Engineer: The starting design is a nanobody against a bacterial SnoaL-like domain-containing protein.

The target's sequence is MMANQEMETLIHKYVTAYNNFDIEGMIALVHPEVVFKNVTGSNVNVELIGIEELRKLATESKSLFSSRQQTIRDLTFNQDKVMLQIDYEAVLAVDFPNGMKTGDTLRLNGCSEFEFKDGKIFKITDYS

The nanobody's sequence is EVQLVESGGGLVQAGGSLRLSCVASGIDLDRAMLAWYRQPPGNERDWVATIIPIMILYADSVKGRFTVSRDNAKNTLYLQMNSLEPEDTATYYCWDQKEDIWGQGTLVTVSS

Co-folded model of the target and the binder:
């Protein structure tokens, strides 16, 4: 079982890689059978399994923004799970269907749950 | 060829729920950039919700009450509307930004 400091270290490394568009840096921190989910209420909006699926999504995501920043505001530990409160800020590289244009800044607040296995990030669930 | 067809509109009592459907022919829903918009009677079109490959975004006025989902097997985008208010009365449209194609719309009327 990972200590809380170890889990927190991996999360900060992951978020740093995310913010720098460092896809392989993100991949290096995850379990080979990683699961990513985006969930609203009881609805699973996105689910992918495995490093190749995560790499594909991360690559596509990278093309949507010219800069992005997740800032961790709080971490809550429960055994092998960590719940993050995150502020998200990103500058659009393309127009979005909500009427935002290239160069506009998207600001969101949300939370993410990280689970760990074999010293790696095993599950990421984004609550939207 | 890209085509969007909305359905599921109707008359509903305030506080009630309704689910709208948008059948999205010719679109890969996992890669889509689609939106729900609504046009209240006598007013301009307002953005409601947007799906992009990595997330779903909601207008502040509907956040927590409306939920977007998709069914890839049916190539259908859904808008689940809960806790409806008279101010939600509008014609609801599905829009594909990439092709700049709108559906025909489906009317939702929320009575007090």
């Amino acid at each position: 079982m990972m200590a809380n400091q170890e889990m927190e270290t991996l999360i900060h490394k992951y978020v740093t890689a995310y913010n720098n568009f460092d896809i392989e840096g993100m991949i290096a921190l995850v379990h080979p059978e990683v699961v990513f989910k985006n969930v609203t209420g009881s609805n699973v909006n996105v689910e992918l399994i495995g490093i190749e699926e995560l790499r594909k999504l991360a690559t596509e995501s990278k093309s949507l923004f010219s800069s992005r920043q997740q800032t961790i505001r709080d971490l809550t530990f429960n055994q092998d799970k960590v719940m993050l409160q995150i502020d998200y800020e990103a500058v659009l590289a393309v127009d979005f269907p909500n009427g935002m244009k290239t160069g506009d800044t998207l600001r969101l607040n949300g939370c993410s749950e990280f689970e760990f296995k074999d010293g790696k990030i095993f599950k990421i669930t984004d609550y939207s | 060829e890209v085509q969007l067809v909305e359905s599921g509109g109707g008359l509903v009592q305030a506080g009630g729920s309704l689910r709208l459907s948008c059948v999205a022919s010719g679109i890969d829903l996992d890669r889509a950039m689609l939106a729900w918009y609504r046009q209240p009677p006598g007013n301009e079109r307002d953005w409601v919700a947007t799906i992009i490959p990595i997330m779903i975004l909601y207008a502040d006025s509907v956040k927590g009450r409306f939920t977007v989902s998709r069914d890839n097997a049916k190539n259908t985008l859904y808008l689940q509307m809960n806790s409806l208010e008279p101010e939600d009365t509008a014609t609801y449209y599905c829009w594909d930004q990439k092709e700049d194609i709108w559906g025909q719309g489906t009317l939702v009327t929320v009575s007090s």

How does it sit?

Analyst: All the structures and binding changes here are computed predictions, not measurements. Numbering is sequential, not by an antibody scheme. The binder's M33, A35, T50, I52, W95 and Q97 gather around P97 in a target loop, while its Y37, T50 and Q97 hydrogen-bond to that loop's backbone. In CDR2, I54 lies against the target's helical L57, S61 and L64, and I56 meets the target's strand residue N45. In CDR1, R31 forms a salt bridge with target E60.

Engineer: Following M33I/Y58E, how does the binder compare with the start, our first template?

Analyst: It is predicted to bind worse. In CDR1, I33 keeps target F96 and P97 and adds L64, while CDR2's E58 gives up a faint touch on target T40. Binder Y37 and T50 lose their hydrogen bonds to the loop, but neither replacement can be blamed separately.

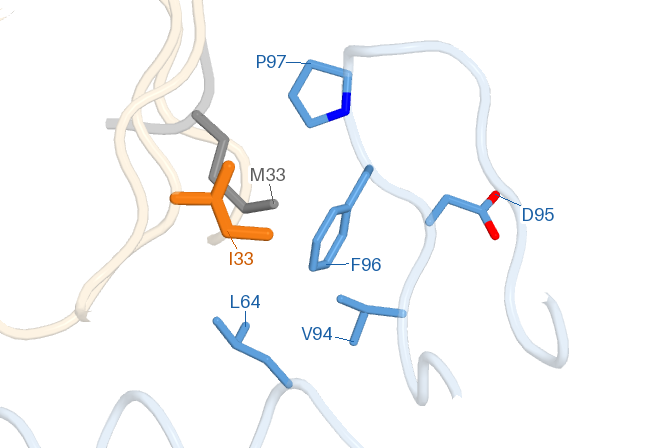
M33I beside target L64, F96 and P97, with the old side chain gray, the new one orange and target residues blue. The close-ups each come from a single predicted structure, whose polar contacts are dashed; the text follows the consensus of the predictions, so the two can differ.

Engineer: Is binding worse or better with A32G?

Analyst: Neither; it is predicted to be about the same, so the template stays. The CDR1 alanine makes no lasting contact, and glycine only grazes target E60. Binder R31 loses its salt bridge and two hydrogen bonds to the loop go, perhaps offset by extra packing around target P97 and L64.

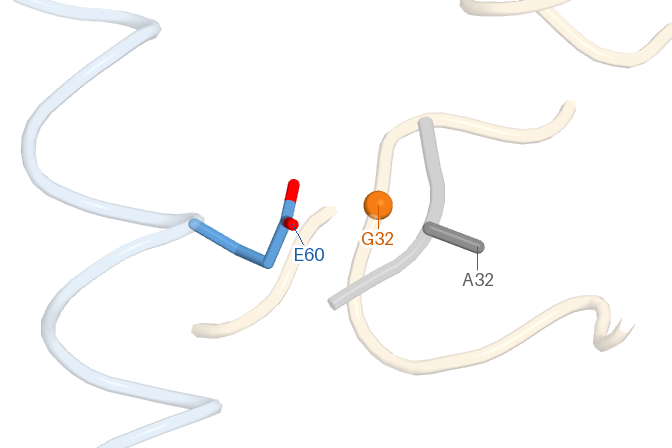
A32G near target E60, with the old binder laid onto the new pose.

Engineer: Is P53A worth pursuing?

Analyst: Yes, predicted binding is better, and it becomes the template. Like the proline, this CDR2 alanine only brushes the target, but binder D28 and D30 gain salt bridges with target K56. Removing the rigid ring may let the neighboring loops settle differently.

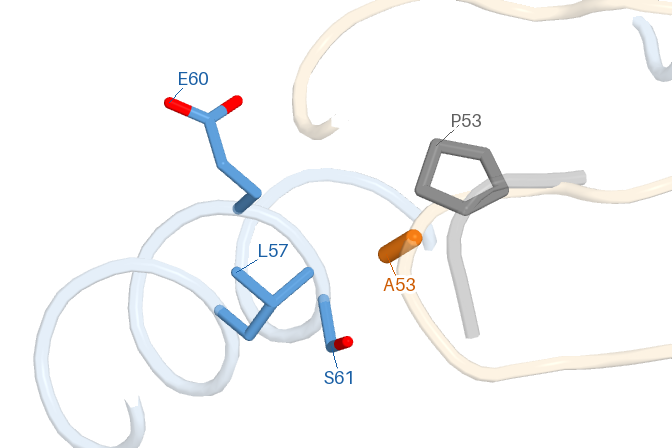
P53A with target L57, E60 and S61.

Engineer: Is I51T/L57F bad news for binding?

Analyst: Yes, predicted binding suffers badly. Binder F57 extends from target L108 to F96 and L106, but the smaller, polar T51 loses isoleucine's hydrophobic contact with target V46. Binder I54's backbone hydrogen bond to target N38 also goes. Either replacement could have unsettled CDR2.

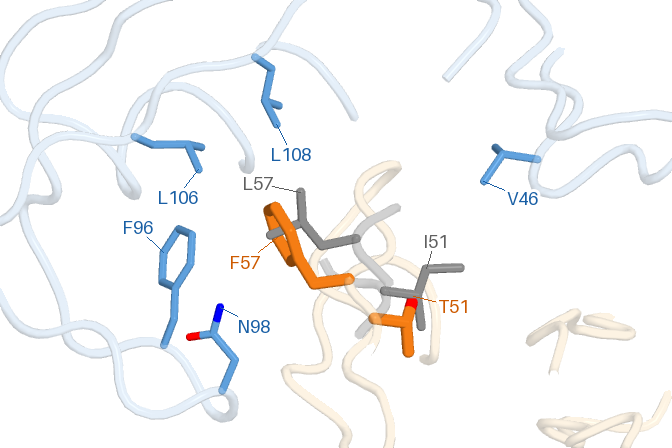
L57F and I51T with target V46, F96, L106 and L108.

Engineer: What happens with L34F/A35S/T50I/A53W?

Analyst: Predicted binding gets weaker. Binder S35 and I50 rest against target P97, while F34 makes no contact. W53 reaches target F36, L54, L57, A58 and S61, where alanine makes little contact. More contact does not ensure a better fit, though the cause could lie with any of the four.

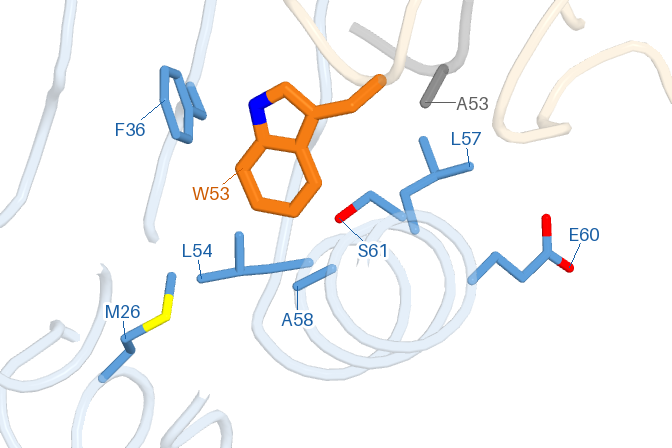
A53W among target F36, L54, L57, A58 and S61.

Engineer: What's the likely effect of R31L/I56P?

Analyst: Likely a gain in binding, and both carry forward. Binder L31 stays against target E60 without the salt bridge. P56 extends isoleucine's contact with target N45 to N38 and S128, and binder Y58 and the V68 backbone gain hydrogen bonds to N45. Proline may hold CDR2 in a shape that suits these strands, although the pair shares the credit.

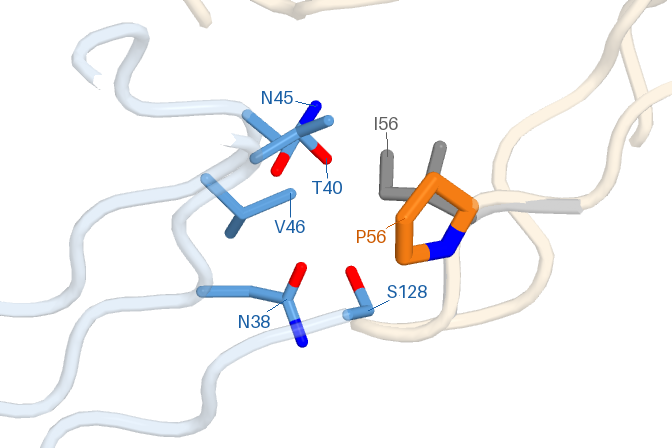
I56P with target N38, N45 and S128.

Engineer: Following D30I/L31Y/I52Q/P56Y, how does the binder compare with the template?

Analyst: It is predicted to bind far worse. Binder I30 cannot keep the salt bridge to target K56, and Q52 loses target P97. Y31 and Y56 both find contacts, but the two recently gained hydrogen bonds to target N45 disappear. The damage cannot be assigned to one replacement.

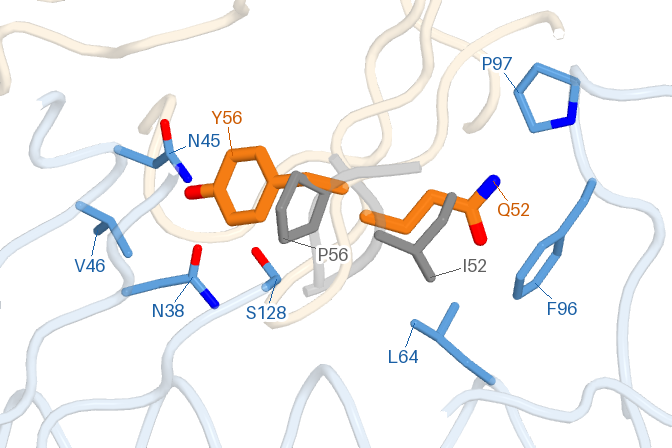
P56Y and I52Q with target N38, N45, V46, L64, F96 and P97.

Engineer: Is binding worse or better with A53D?

Analyst: Worse, by prediction. Aspartate trades alanine's contact with target L57 for a hydrogen bond to S61 and contact with F65, and binder D28 loses its salt bridge. Burying a charge among largely hydrophobic residues probably costs more than the hydrogen bond repays.

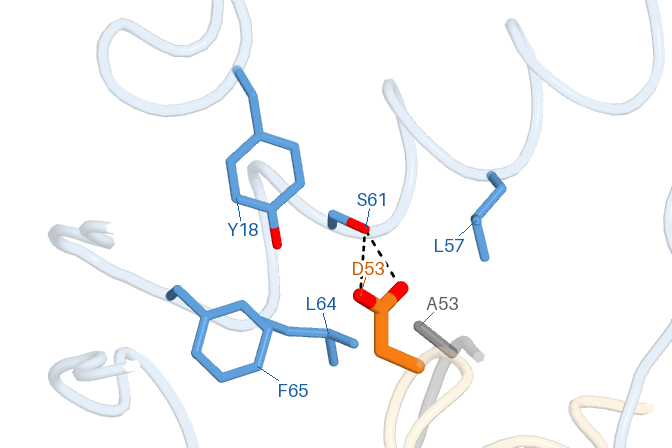
A53D with target L57, S61, L64 and F65.

Engineer: Is I52V/M55A worth pursuing?

Analyst: Not for binding, which is predicted to be about unchanged. In CDR2, V52 keeps target F96 but loses P97, and A55 gives up methionine's contacts with target Y88, L106 and L108. Those contacts may matter little, or binder L31's new ones with the target helix may compensate.

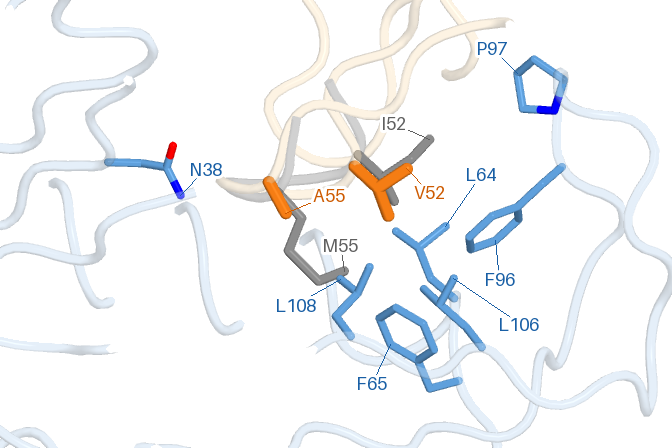
I52V and M55A with target N38, F96, P97, L106 and L108.

Engineer: Is W95I bad news?

Analyst: Yes, predicted binding suffers. The CDR3 tryptophan lies against target P97, which isoleucine fails to reach, and binder I52 loses P97 too. A broad aromatic face suits a proline ring, so this probably removes one wall of the pocket that holds it.

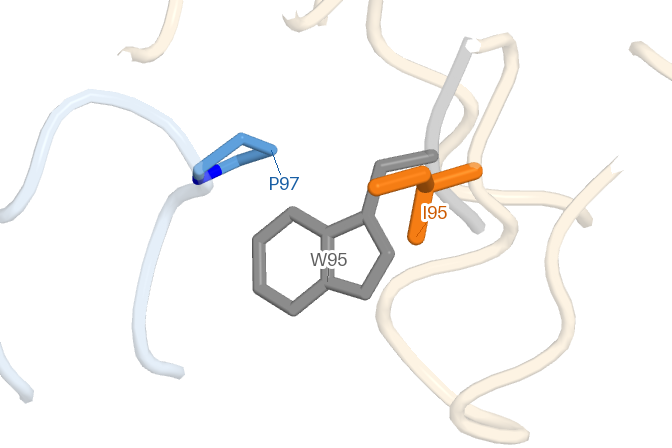
W95I beside target P97.

Engineer: What happens with D28T/A32G/I54G/Q97H?

Analyst: Predicted binding improves, giving a new template. Binder T28 loses the salt bridge to target K56, and H97 loses the hydrogen bond to target D95's backbone. G54 sheds contacts with target F36 and L57 but keeps its backbone hydrogen bond to N38, while G32 skims the helix. Binder L31 gains contact with target L57 and a backbone hydrogen bond to E60. Less bulk may allow a closer approach, but A32G alone makes little difference on the starting design, and the other three are not separated.

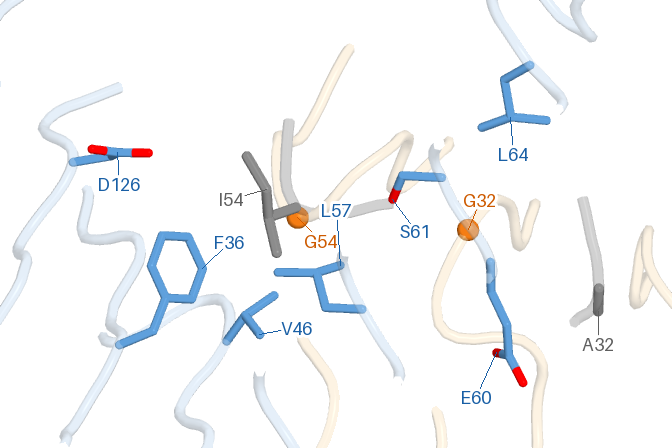
I54G and A32G with target F36, L57, E60, S61 and L64.

Engineer: What's the likely effect of G32Q/A35W/A53P/G54Q?

Analyst: Likely a large loss in binding. Binder Q32 finds no partner, W35 stays on target P97, and P53 and Q54 press against target L57 and nearby residues. Binder L31 loses its hold on target L57 and E60. Enlarging four small residues together may push CDR1 out of place.

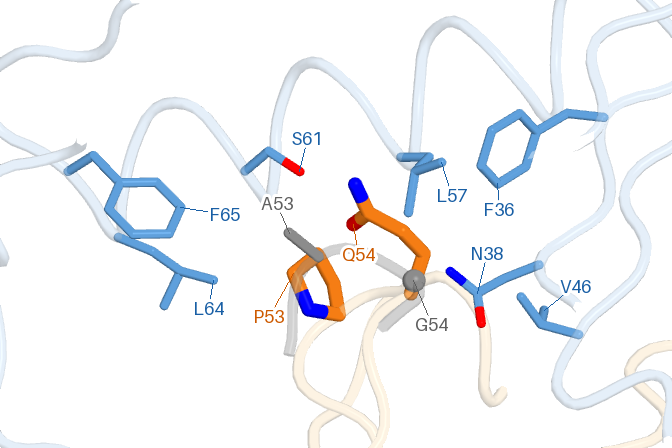
G54Q and A53P with target F36, N38, L57, S61 and L64.

Engineer: Following L29Y/G32I/A53V/P56M, how does the binder compare?

Analyst: It is predicted to bind far worse. Binder Y29 makes no contact, I32 and V53 lean on the helix around target L57, and M56 swaps target S128 for N38 and N45. Binder L31 again loses its helix contacts. That fits crowding, without identifying which replacement is responsible.

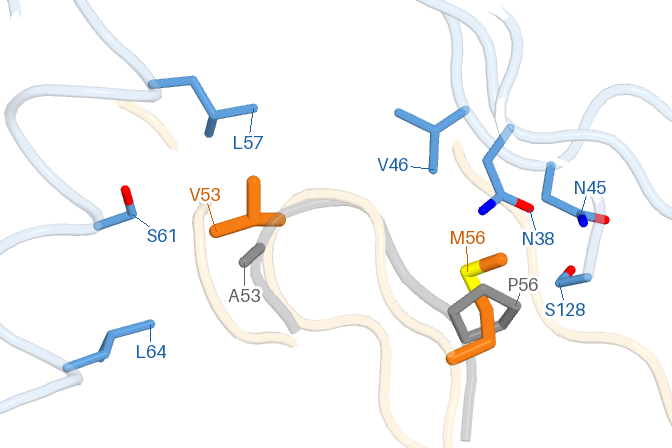
P56M and A53V with target N38, N45, L57, S61 and S128.

Engineer: Is binding worse or better with G32Y?

Analyst: The prediction is worse. Tyrosine lies against target E60 and L64, which glycine only skims, but binder L31 loses target K56 and its backbone hydrogen bond to E60. This single replacement suggests that bulk at 32 displaces its neighbor.

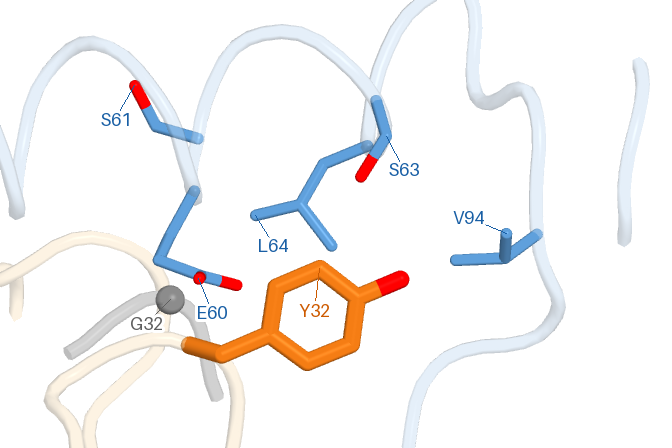
G32Y with target E60, S61 and L64.

Engineer: Is I51H/P56H worth pursuing?

Analyst: No, it is predicted to bind worse. Binder H56 trades target S128 for N38 and N45, hydrogen-bonding to N38. H51 loses target V46, as threonine does in the earlier trial, so this spot may prefer an aliphatic side chain, although both results involve a second replacement.

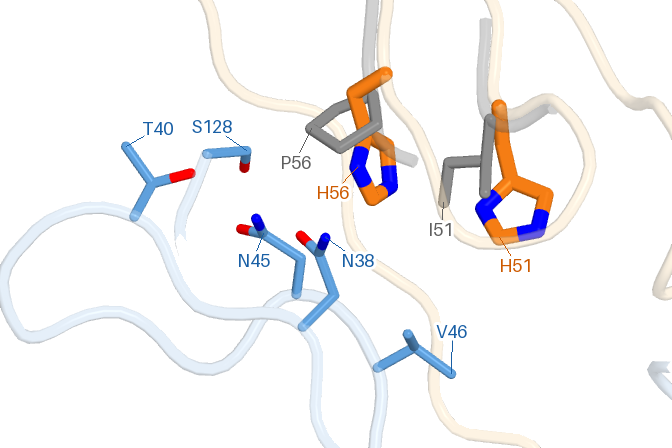
P56H and I51H with target N38, N45, V46 and S128.

Engineer: Is D30S/M55A bad news?

Analyst: No, the prediction is about neutral, and the template stays. Binder S30 removes a negative charge near target E60, while A55 loses target L108. Relief of repulsion could be offsetting lost packing, or both effects could be small.

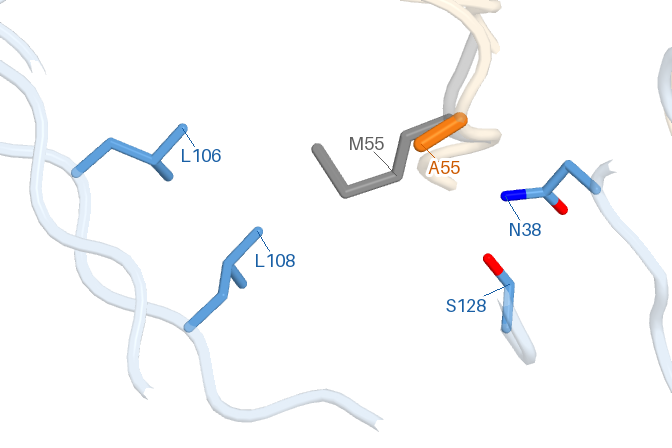
M55A with target N38, L106, L108 and S128.

Engineer: What happens with M55A alone?

Analyst: Nothing much; predicted binding is roughly unchanged, so it is not kept. Alanine again leaves target L108 and only brushes N38 and S128. Methionine's contact therefore seems dispensable, and D30S probably contributes little in the previous trial.

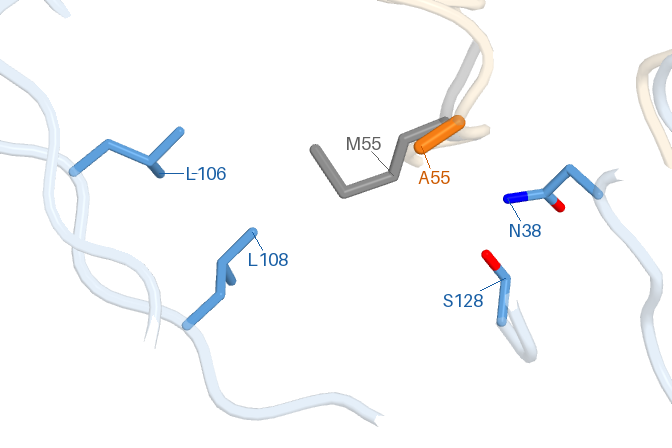
M55A alone, with target N38, L106, L108 and S128.

Engineer: What's the likely effect of L31I/G32R/G54P/P56I?

Analyst: Likely a large loss in binding. Binder I31 still contacts the helix but lacks the backbone hydrogen bond to target E60, and R32 forms no salt bridge with that glutamate. I56 trades target S128 for N45. P54 loses the backbone hydrogen bond to target N38, plausibly because proline has no amide hydrogen. Any of these could contribute.

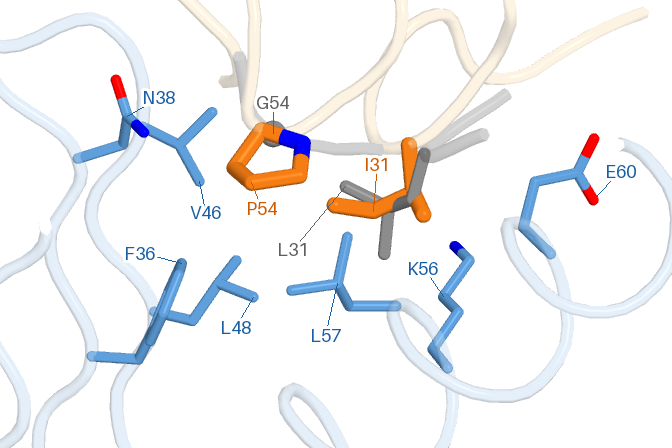
L31I and G54P with target F36, N38, V46, K56, L57 and E60.

Engineer: Following P56H alone, how does the binder compare?

Analyst: It is predicted to bind far worse. Histidine again leaves target S128 and hydrogen-bonds to N38, while binder I51 loses target V46. Proline's value may lie in shaping CDR2. The contacts do not explain why the loss is smaller when I51H accompanies it.

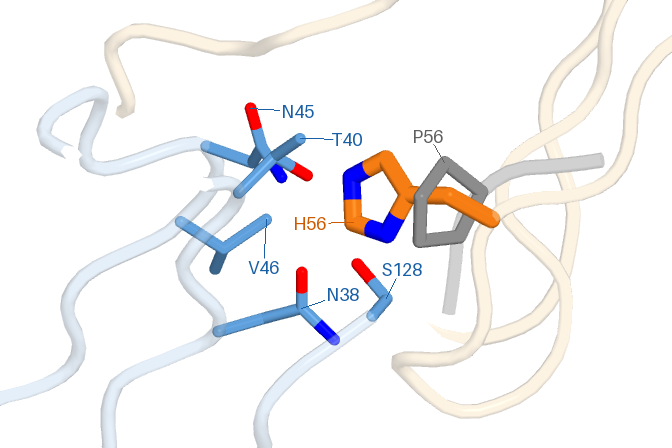
P56H with target N38, N45, V46 and S128.

Engineer: Which design comes out best overall?

Analyst: The one carrying D28T/R31L/A32G/P53A/I54G/I56P/Q97H. It is predicted to bind far better than the start, with a confidently modelled interface.

Its sequence is EVQLVESGGGLVQAGGSLRLSCVASGITLDLGMLAWYRQPPGNERDWVATIIAGMPLYADSVKGRFTVSRDNAKNTLYLQMNSLEPEDTATYYCWDHKEDIWGQGTLVTVSS

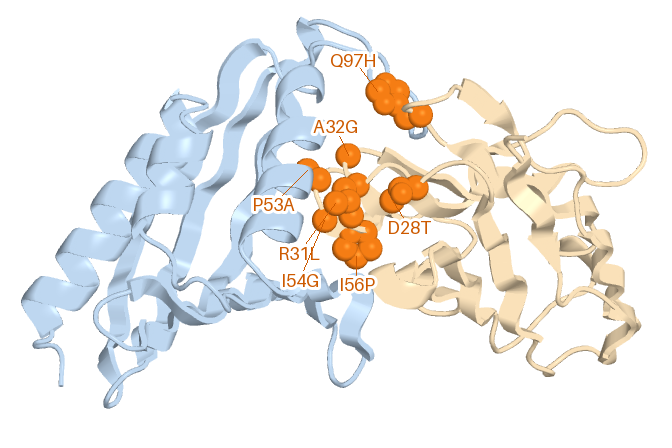
The whole final complex, with the target pale blue, the binder pale orange and side chains that differ from the start as orange spheres.

Engineer: So what does this target want from a binder?

Analyst: The predictions favor a largely hydrophobic cradle for target F96 and P97, built from binder M33, A35, Y37, W47, T50, I52 and W95, with the aromatic ring at 95 retained. Along the target's strands, they favor binder proline at 56, isoleucine at 51 against target V46, and backbone hydrogen bonds from binder G54 to target N38 and binder R70 to target N45.

Facing the target's helix, they favor small, uncharged binder residues at 32 and 53, leaving L31 room to reach target K56, L57 and E60. Leucine at 31 and glycine at 54 belong to this arrangement, but their support comes only from combined replacements. Binder position 55 tolerates alanine.

The predictions argue against bulk at binder position 32, a negative charge at 53, histidine at 56 and isoleucine at 95. Extra side-chain contacts often come with a predicted loss when they disturb those of neighboring residues.